A phenylalanine at the very end of the target chain lies alongside a tryptophan, giving this site on a bacterial acylphosphatase an aromatic patch. The binder is an antibody Fv. All structures and binding effects described here come from prediction, and none is an experimental observation.

Target sequence: MRCFVAGKVQGVWYRASAKKEAVRLGISGWARNLKDGRVEIFACGDVDKLDLFYAWIKKGPHLARVQEHSREDLPWQDYQGFDSF

Starting Fv: VH: QVQLVESGGGVVRPGRSLRLSCAASGFTKFKGPINWVRQAPGKGLEWVAYIFIPINEIYYRDSVKGRFTISRDDSKNTLYLQMNSLRTEDTAVYYCAREANLDGTKPEYPDDEEVWGLGTTVTVSS VL: DIVMTQSPLSLSVTPGEPASISCRSSQSLLNIQGRSQLDWYLQKPGHSPQLLIYLASNRYSGVPDRFSGSGSGTEYTLKISRVEAEDVGVYYCMQNLQFPYTFGQGTKLEIK

In silico complex, binder last:
Amino acid sequence: MRCFVAGKVQGVWYRASAKKEAVRLGISGWARNLKDGRVEIFACGDVDKLDLFYAWIKKGPHLARVQEHSREDLPWQDYQGFDSF
Amino acid sequence: QVQLVESGGGVVRPGRSLRLSCAASGFTKFKGPINWVRQAPGKGLEWVAYIFIPINEIYYRDSVKGRFTISRDDSKNTLYLQMNSLRTEDTAVYYCAREANLDGTKPEYPDDEEVWGLGTTVTVSS
Amino acid sequence: DIVMTQSPLSLSVTPGEPASISCRSSQSLLNIQGRSQLDWYLQKPGHSPQLLIYLASNRYSGVPDRFSGSGSGTEYTLKISRVEAEDVGVYYCMQNLQFPYTFGQGTKLEIK
């Protein structure tokens, strides 16, 4: 699963909160700030956990204001841990 | 604690090749955005190339595109800059640098820090 | 390419006096969230560059509070409230909004 979010999503602890939520759900992958102002999230895990994670992704942490979001499902990939870039 | 060390610089004639290495140490693995930046003698800084790990998103400045290639060896925690068809205007000190991972706060971990190597000198002369 | 223009290109300052360096970009450095993708670096003589300020106004870890950055869009300023001998070197602004990343020409700061 690859996701993009736009809005008030940088400088609001979005990536750190995404890592915390991913660990709670048993999801691996990463999140990064894009220079254009978006956040990109890559996530690997069980389909039901990915759906729960995407529900969180659409909202983000308390300080975030997610205005746009997208999800692309990808073939299963192996990744260890959850990184914040 | 976290260090980047460049090597592979030297003196070569135009048209020759060199391979620069950027090795990471101090329990750092390469992650996130890493840049090659050069500085000609007595001149300012010039961005050369970029890679984002883990997805190998790579960009080059136009003047080196097609001549320079970034690659990596994860088992050695090393990044490479293969420089082919070298020209006199490529003469510079070459730095590798990892961008800081900042969200408006201090780095929390050693691999969130900005890191520059000490540079390696490339001289291209006839 | 985004052209970065620094002024002045050299500065000679008495210790304890303030210094101000300007940086102008050929186009806006604001991203879609309104953050300015502009960093300031110091290169001390014989050393690698070091980050001072990121996103126009944020001091990097370990940078003394006498350094401050301001500006938005196309005009940016680095200020040193009281110059110390250790501040000698070349200061660069750099945009990282789009590739290629581009630096200003540099501003050499010297002590009188």
């Amino acid at each position: 699963m690859r996701c993009f979010v736009a809005g008030k999503v940088q400088g609001v602890w979005y990536r750190a909160s995404a890592k915390k939520e991913a660990v709670r759900l048993g999801i691996s992958g990463w999140a990064r700030n894009l220079k254009d102002g978006r956040v990109e999230i890559f996530a690997c895990g069980d389909v039901d956990k990915l759906d729960l994670f995407y529900a969180w992704i659409k909202k983000g942490p308390h300080l975030a204001r997610v205005q746009e979001h997208s999800r692309e499902d990808l073939p299963w990939q192996d990744y260890q841990g959850f990184d914040s870039f | 604690q976290v260090q980047l060390v460049e090597s592979g610089g030297g003196v070569v004639r135009p048209g020759r090749s060199l391979r620069l290495s950027c090795a990471a140490s101090g329990f750092t693995k390469f992650k996130g955005p890493i840049n090659w930046v050069r500085q000609a003698p007595g001149k300012g800084l010039e961005w050369v190339a970029y890679i984002f790990i883990p997805i190998n998103e790579i960009y080059y400045r136009d003047s080196v595109k097609g001549r320079f290639t970034i690659s990596r060896d994860d088992s050695k925690n090393t990044l490479y800059l293969q420089m082919n068809s070298l020209r006199t205007e490529d003469t510079a000190v070459y730095y590798c640098a990892r961008e800081a991972n900042l969200d408006g706060t201090k780095p929390e971990y050693p691999d969130d820090e900005e890191v520059w190597g000490l540079g390696t000198t490339v001289t291209v002369s006839s | 390419d985004i052209v970065m223009t620094q002024s002045p290109l050299s500065l000679s300052v008495t210790p304890g006096e303030p210094a101000s360096i300007s940086c102008r970009s050929s186009q806006s450095l604001l991203n879609i969230q309104g953050r300015s993708q502009l960093d300031w670096y110091l290169q001390k003589p014989g050393h690698s560059p070091q980050l001072l300020i990121y996103l126009a106004s944020n001091r990097y870890s370990g940078v003394p509070d006498r350094f401050s950055g301001s500006g938005s869009g196309t005009e940016y300023t680095l200020k040193i409230s009281r110059v110390e001998a250790e501040d000698v070197g070349v200061y660069y602004c750099m945009q990282n909004l789009q590739f290629p990343y581009t630096f200003g020409q540099g501003t050499k700061l010297e002590i009188k």

Heavy- and light-chain residues carry the prefixes H: and L:, and target residues carry none. Numbering is sequential along each chain and follows no antibody scheme. At the start, CDR-H2 covers Trp30 and Phe85, CDR-H3 reaches Gly11, Arg15 and Lys35, and CDR-L1 meets the loops around Gln10 and Asp36. Each variant is built on and compared with the template, the best design up to that point.

The first variant combines H:Y109S and H:D111Y, at CDR-H3 positions with no lasting target contact. Predicted affinity rises, and both replacements enter the template. H:Ser109 hydrogen-bonds to the Ser84 backbone, which H:Asn101 releases, and H:Tyr111 rests against Asp83 and Phe85. Exchanging a carboxylate near Asp83 for an aromatic ring plausibly helps, although the two replacements are not tested separately.

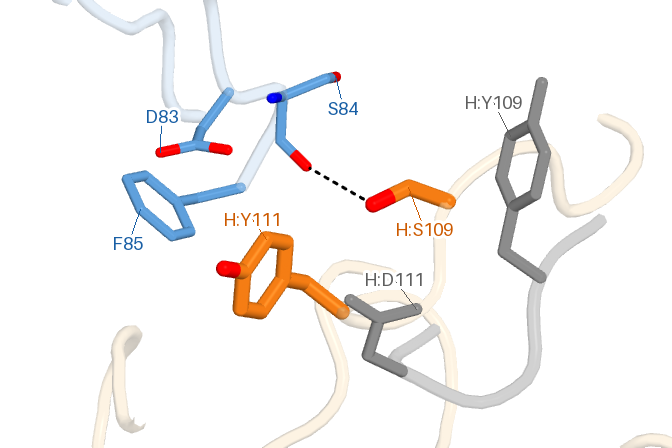
H:D111Y and H:Y109S beside Asp83, Ser84 and Phe85, with old side chains in gray, new ones in orange and target residues in blue. Only one of the repeated predictions is pictured each time, with dashes for its possible hydrogen bonds; a bond that most other predictions lack is treated as absent in the text.

Also in CDR-H3, H:A100S replaces an alanine without a regular partner, and H:K106P a lysine lying against Trp13. This variant is a better predicted binder and becomes the template. H:Ser100 only grazes Lys35, while H:Pro106 keeps the Trp13 contact. With so little change in contacts, one possibility is that proline stiffens the loop in a useful shape.

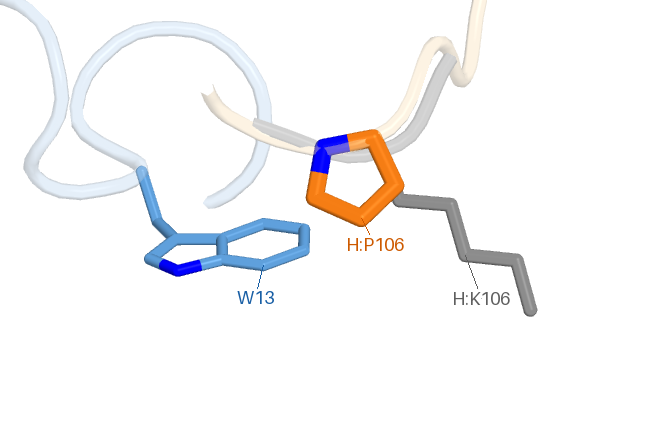
H:K106P next to target Trp13.

H:P54M changes a CDR-H2 proline that sits on Trp30, Tyr79 and Phe85. It comes with H:D103Q, at a CDR-H3 aspartate that pairs with Arg15 and hydrogen-bonds to Asn33 and the Gly11 backbone. The pair is computed to be unfavorable. Methionine reaches the same aromatics, whereas H:Gln103 lies against Gln10, Gly11 and Asn33 without the aspartate's polar bonds. Their loss is a likely cost, though the bulk of methionine may contribute.

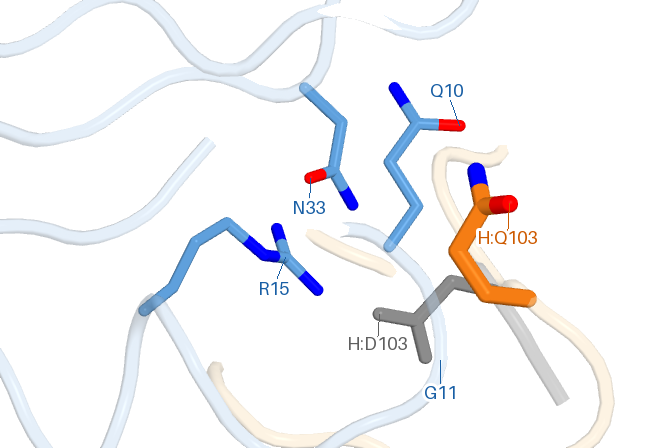
H:D103Q among Gln10, Gly11, Arg15 and Asn33.

H:P33S alone alters a CDR-H1 proline that has no persistent contact with the target. It comes out ahead in the prediction and is retained. The serine has no partner either, but H:Tyr50 now hydrogen-bonds to Arg32 and the H:Ser100 backbone to Lys35, while H:Asn101 and H:Asp103 lose bonds to Arg15. The benefit appears indirect, perhaps because removing proline lets neighboring loops settle differently.

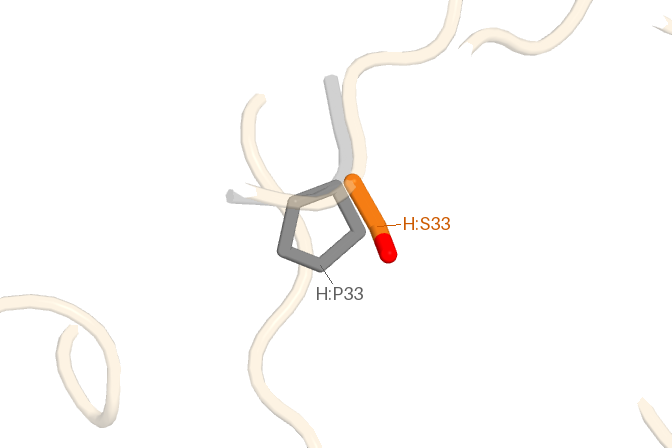
H:P33S, with no target residue near enough to be drawn.

In the next variant, H:G32V replaces a CDR-H1 glycine that skims Phe85, and L:Q37E a CDR-L1 glutamine that lies against Lys35 and hydrogen-bonds to its backbone. Predicted affinity falls sharply. H:Val32 finds no stable contact, and L:Glu37 loses the hydrogen bond without forming a salt bridge. The adjacent H:Lys31 also loses its bonds to Tyr79 and Asp83, suggesting that a side chain at H:32 distorts the loop, though either replacement could be responsible.

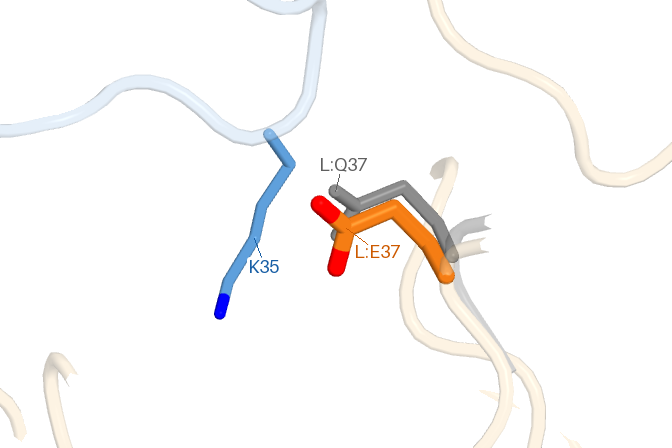
L:Q37E beside target Lys35.

H:K31W removes the lysine that hydrogen-bonds to Tyr79, pairs with Asp83 and leans on Phe85, while H:E99Y removes the CDR-H3 glutamate paired with Lys35. The result is a poorer predicted binder. H:Trp31 retains only the Phe85 contact, and H:Tyr99 has no consistent partner. Although H:Lys29 takes over the pairing with Asp83, the aromatic rings seem not to repay the lost polar interactions.

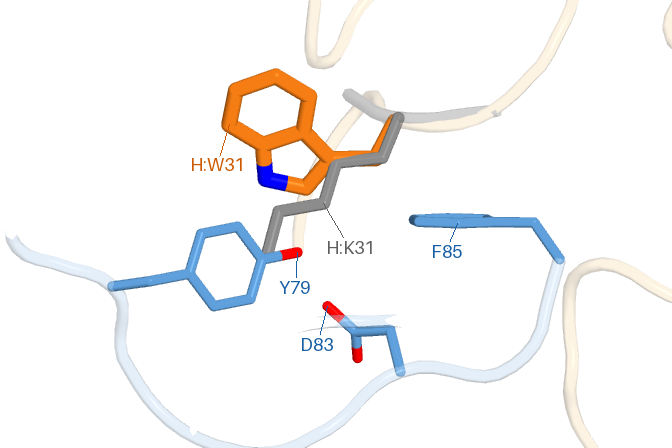
H:K31W with Tyr79, Asp83 and Phe85.

L:I32K acts on a CDR-L1 isoleucine that covers Gly37 and Arg38 and shares a main-chain hydrogen bond with Asp36. Predicted affinity is essentially unchanged, and the template keeps isoleucine. Lysine preserves the hydrogen bond but gives up the packing, so the backbone probably matters more here than the side chain.

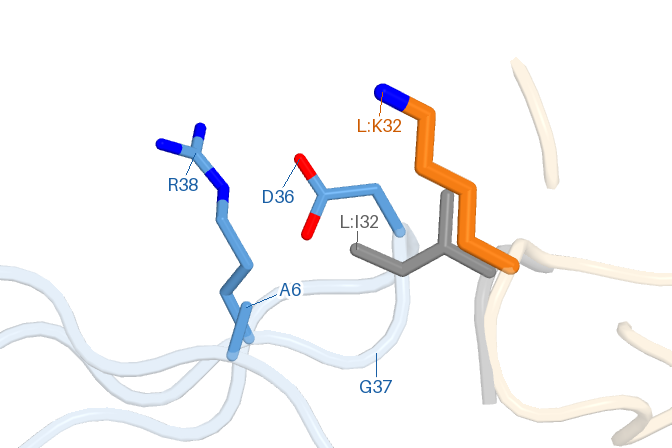
L:I32K near Ala6, Asp36, Gly37 and Arg38.

H:P54V returns to the proline on Trp30, Tyr79 and Phe85, together with L:Y101R at a CDR-L3 tyrosine in marginal contact with Lys35. The combination is computed to be favorable, and both are carried forward. H:Val54 packs against Trp30 and Phe85 but not Tyr79. L:Arg101 remains at the fringe of Lys35, while H:Glu99 gains packing against that lysine. A compact branched side chain may suit the aromatic patch, but the contacts do not establish which replacement helps.

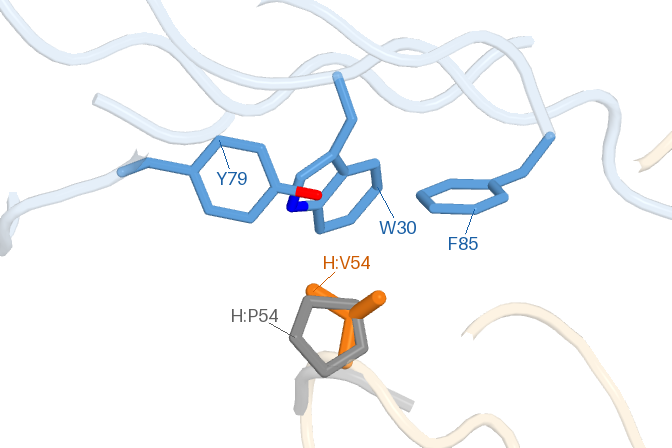
H:P54V against Trp30, Tyr79 and Phe85.

L:N96D and L:L97E place acids in CDR-L3, where the asparagine rests on Lys35 and the leucine just reaches it. The variant comes out behind in the prediction. H:Glu99 loses its packing against Lys35 as L:Asp96 forms a salt bridge there, and L:Glu97 has no lasting contact. Since Lys35 already has an acidic partner, further carboxylates may cost more in desolvation and mutual repulsion than they return.

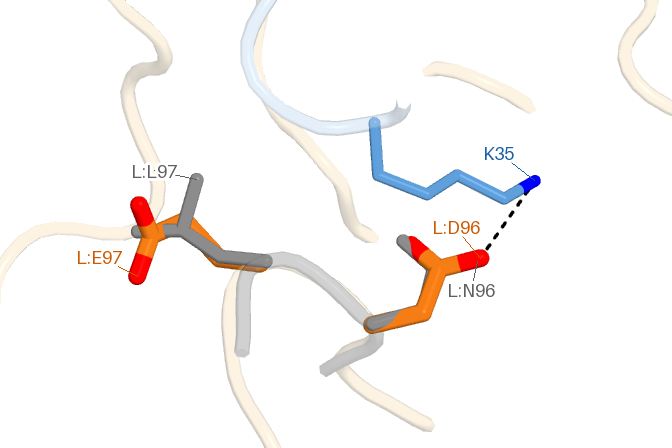
L:N96D and L:L97E around target Lys35.

H:V54I and L:N96Q each add a methylene, the first to the valine on Trp30 and Phe85, the second to the asparagine on Lys35. Predicted affinity falls. Both new residues keep those partners, but hydrogen bonds are lost elsewhere, including those from H:Lys31 to Tyr79 and from L:Gln37 to the Lys35 backbone, even as bonds to Arg15 return. The extra bulk may displace neighbors in closely fitted spaces.

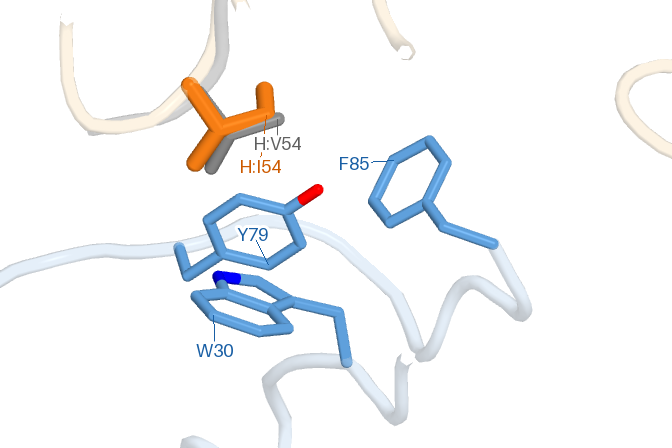
H:V54I with Trp30, Tyr79 and Phe85.

H:E108Y exchanges a CDR-H3 glutamate that lies over Arg15 and Ala16, forming a salt bridge with the former and a hydrogen bond to the backbone of the latter. The prediction puts it level with the template, and it is not adopted. Tyrosine keeps the hydrogen bond and extends the packing to Trp13 and Ser84, which may offset the missing salt bridge.

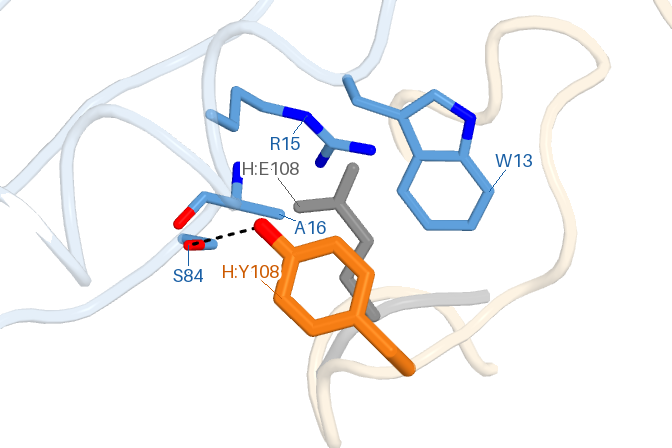
H:E108Y among Trp13, Arg15, Ala16 and Ser84.

Threonine is introduced by both H:V54T, at the valine on Trp30 and Phe85, and L:N31T, at a CDR-L1 asparagine that touches Asp36 and Gly37 and hydrogen-bonds to the Lys35 backbone. This is a poorer predicted binder. H:Thr54 keeps the aromatic contacts and adds Tyr79, while L:Thr31 keeps its packing but lacks the hydrogen bond. That loss, or a hydroxyl placed against the aromatic patch, could explain the decline.

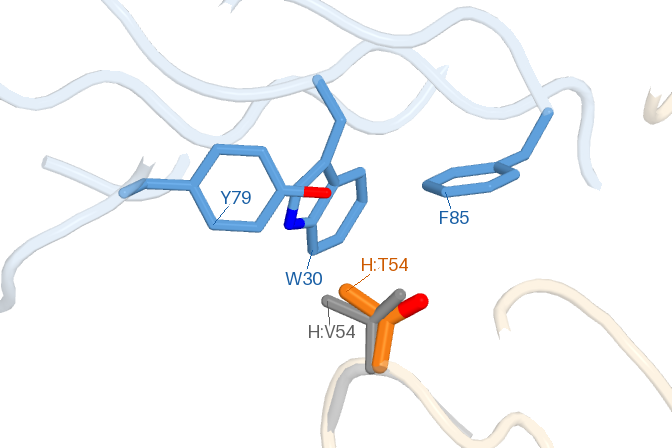
H:V54T beside Trp30, Tyr79 and Phe85.

H:I55D replaces the CDR-H2 isoleucine on Trp30, and L:N96E the asparagine on Lys35. Together they are computed to be unfavorable. H:Asp55 pairs with Arg2 but leaves Trp30 and lies near the like-charged Glu40, while L:Glu96 pairs with Lys35. The new salt bridges apparently fail to compensate for lost hydrophobic contact and crowded negative charge.

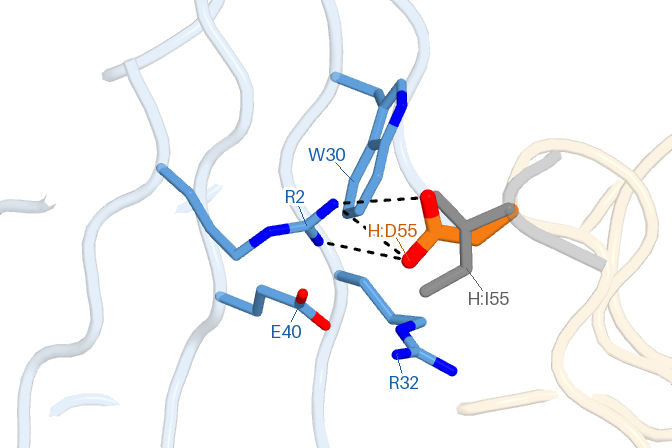
H:I55D with Arg2, Trp30, Arg32 and Glu40.

H:E57D shortens the CDR-H2 glutamate paired with Arg32, and L:R101F replaces the arginine at the edge of Lys35. In the prediction, the variant comes out behind. H:Asp57 keeps the salt bridge and L:Phe101 remains peripheral, yet Lys35 loses packing from H:Glu99 and hydrogen bonds with H:Ser100 and L:Asn31. The cost may lie in this loosening around the lysine.

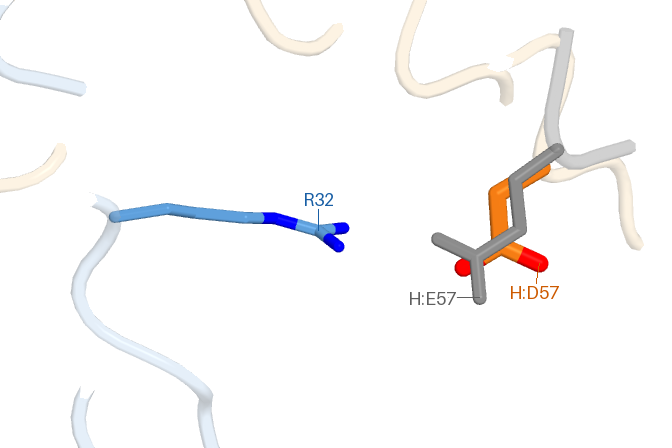
H:E57D facing target Arg32.

H:G32K alters the glycine that brushes Phe85, and H:D112S a CDR-H3 aspartate paired with Arg15. The variant is a much poorer predicted binder. H:Lys32 lies against Phe85, but H:Ser112 has no steady partner, H:Glu99 separates from Lys35, and H:Lys31 loses its bond to Tyr79. Other CDR-H3 residues gain bonds to Arg15 and Ser84. Both a disturbed CDR-H1 and the missing salt bridges are plausible causes.

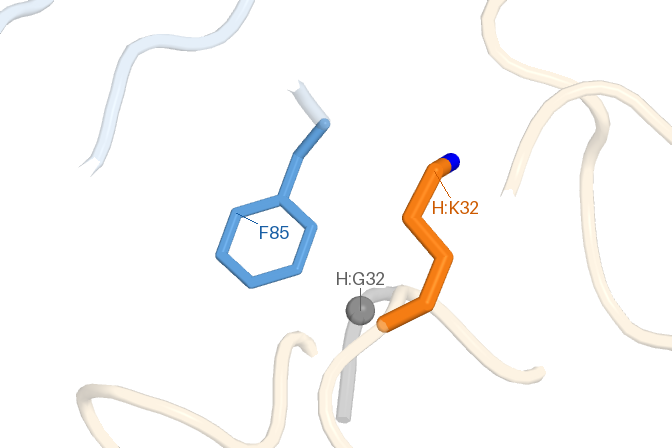
H:G32K next to target Phe85.

H:G32L changes the same glycine, alongside L:R35D at a CDR-L1 arginine in glancing contact with Gln10 and Gly11. Predicted affinity falls, so the template stands. Neither new side chain holds the target. The salt bridge from H:Glu99 to Lys35 disappears, as do the hydrogen bonds from H:Glu108 and H:Ser109 to the target backbone. This again suggests that a side chain at H:32 disturbs nearby loops, although that replacement is never tested alone.

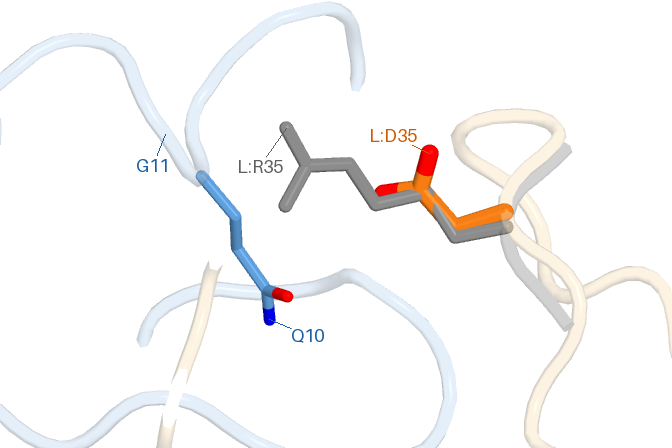
L:R35D near Gln10 and Gly11.

The best design overall carries H:P33S, H:P54V, H:A100S, H:K106P, H:Y109S, H:D111Y and L:Y101R. It is a far better predicted binder than the starting Fv, and its interface is modelled with confidence.

Final Fv: VH: QVQLVESGGGVVRPGRSLRLSCAASGFTKFKGSINWVRQAPGKGLEWVAYIFIVINEIYYRDSVKGRFTISRDDSKNTLYLQMNSLRTEDTAVYYCARESNLDGTPPESPYDEEVWGLGTTVTVSS VL: DIVMTQSPLSLSVTPGEPASISCRSSQSLLNIQGRSQLDWYLQKPGHSPQLLIYLASNRYSGVPDRFSGSGSGTEYTLKISRVEAEDVGVYYCMQNLQFPRTFGQGTKLEIK

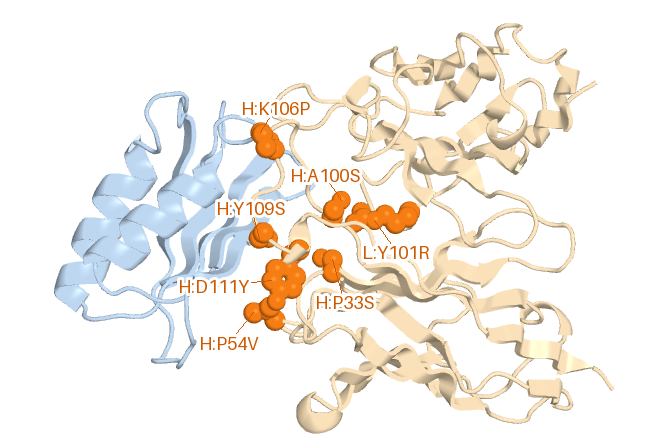
The final complex, with the target in pale blue, the binder in pale orange and side chains that differ from the start as orange spheres.

Against this target, the predictions favor nonpolar cover for Trp30 and Phe85, supplied by H:Phe52, a compact valine at H:54, H:Ile55 and H:Tyr111. Around that patch they favor complementary charges: H:Lys31 for Asp83, H:Glu57 for Arg32, H:Glu99 for Lys35 and H:Asp112 for Arg15. Polar side chains that bond to the target backbone complete the interface, notably H:Asn101, H:Asp103, H:Ser109, L:Asn31 and L:Gln37, while H:Pro106 covers Trp13. Serine is preferred to proline at H:33, the only gain traced to a single replacement. H:108 tolerates tyrosine, and L:32 tolerates lysine.

What to avoid is less certain, because every unfavorable variant carries paired replacements. The predictions nevertheless consistently favor keeping glycine at H:32 and asparagine at L:96. They disfavor variants with larger or polar residues at H:54, an acid at H:55, or extra acids around Lys35, even where a new salt bridge forms.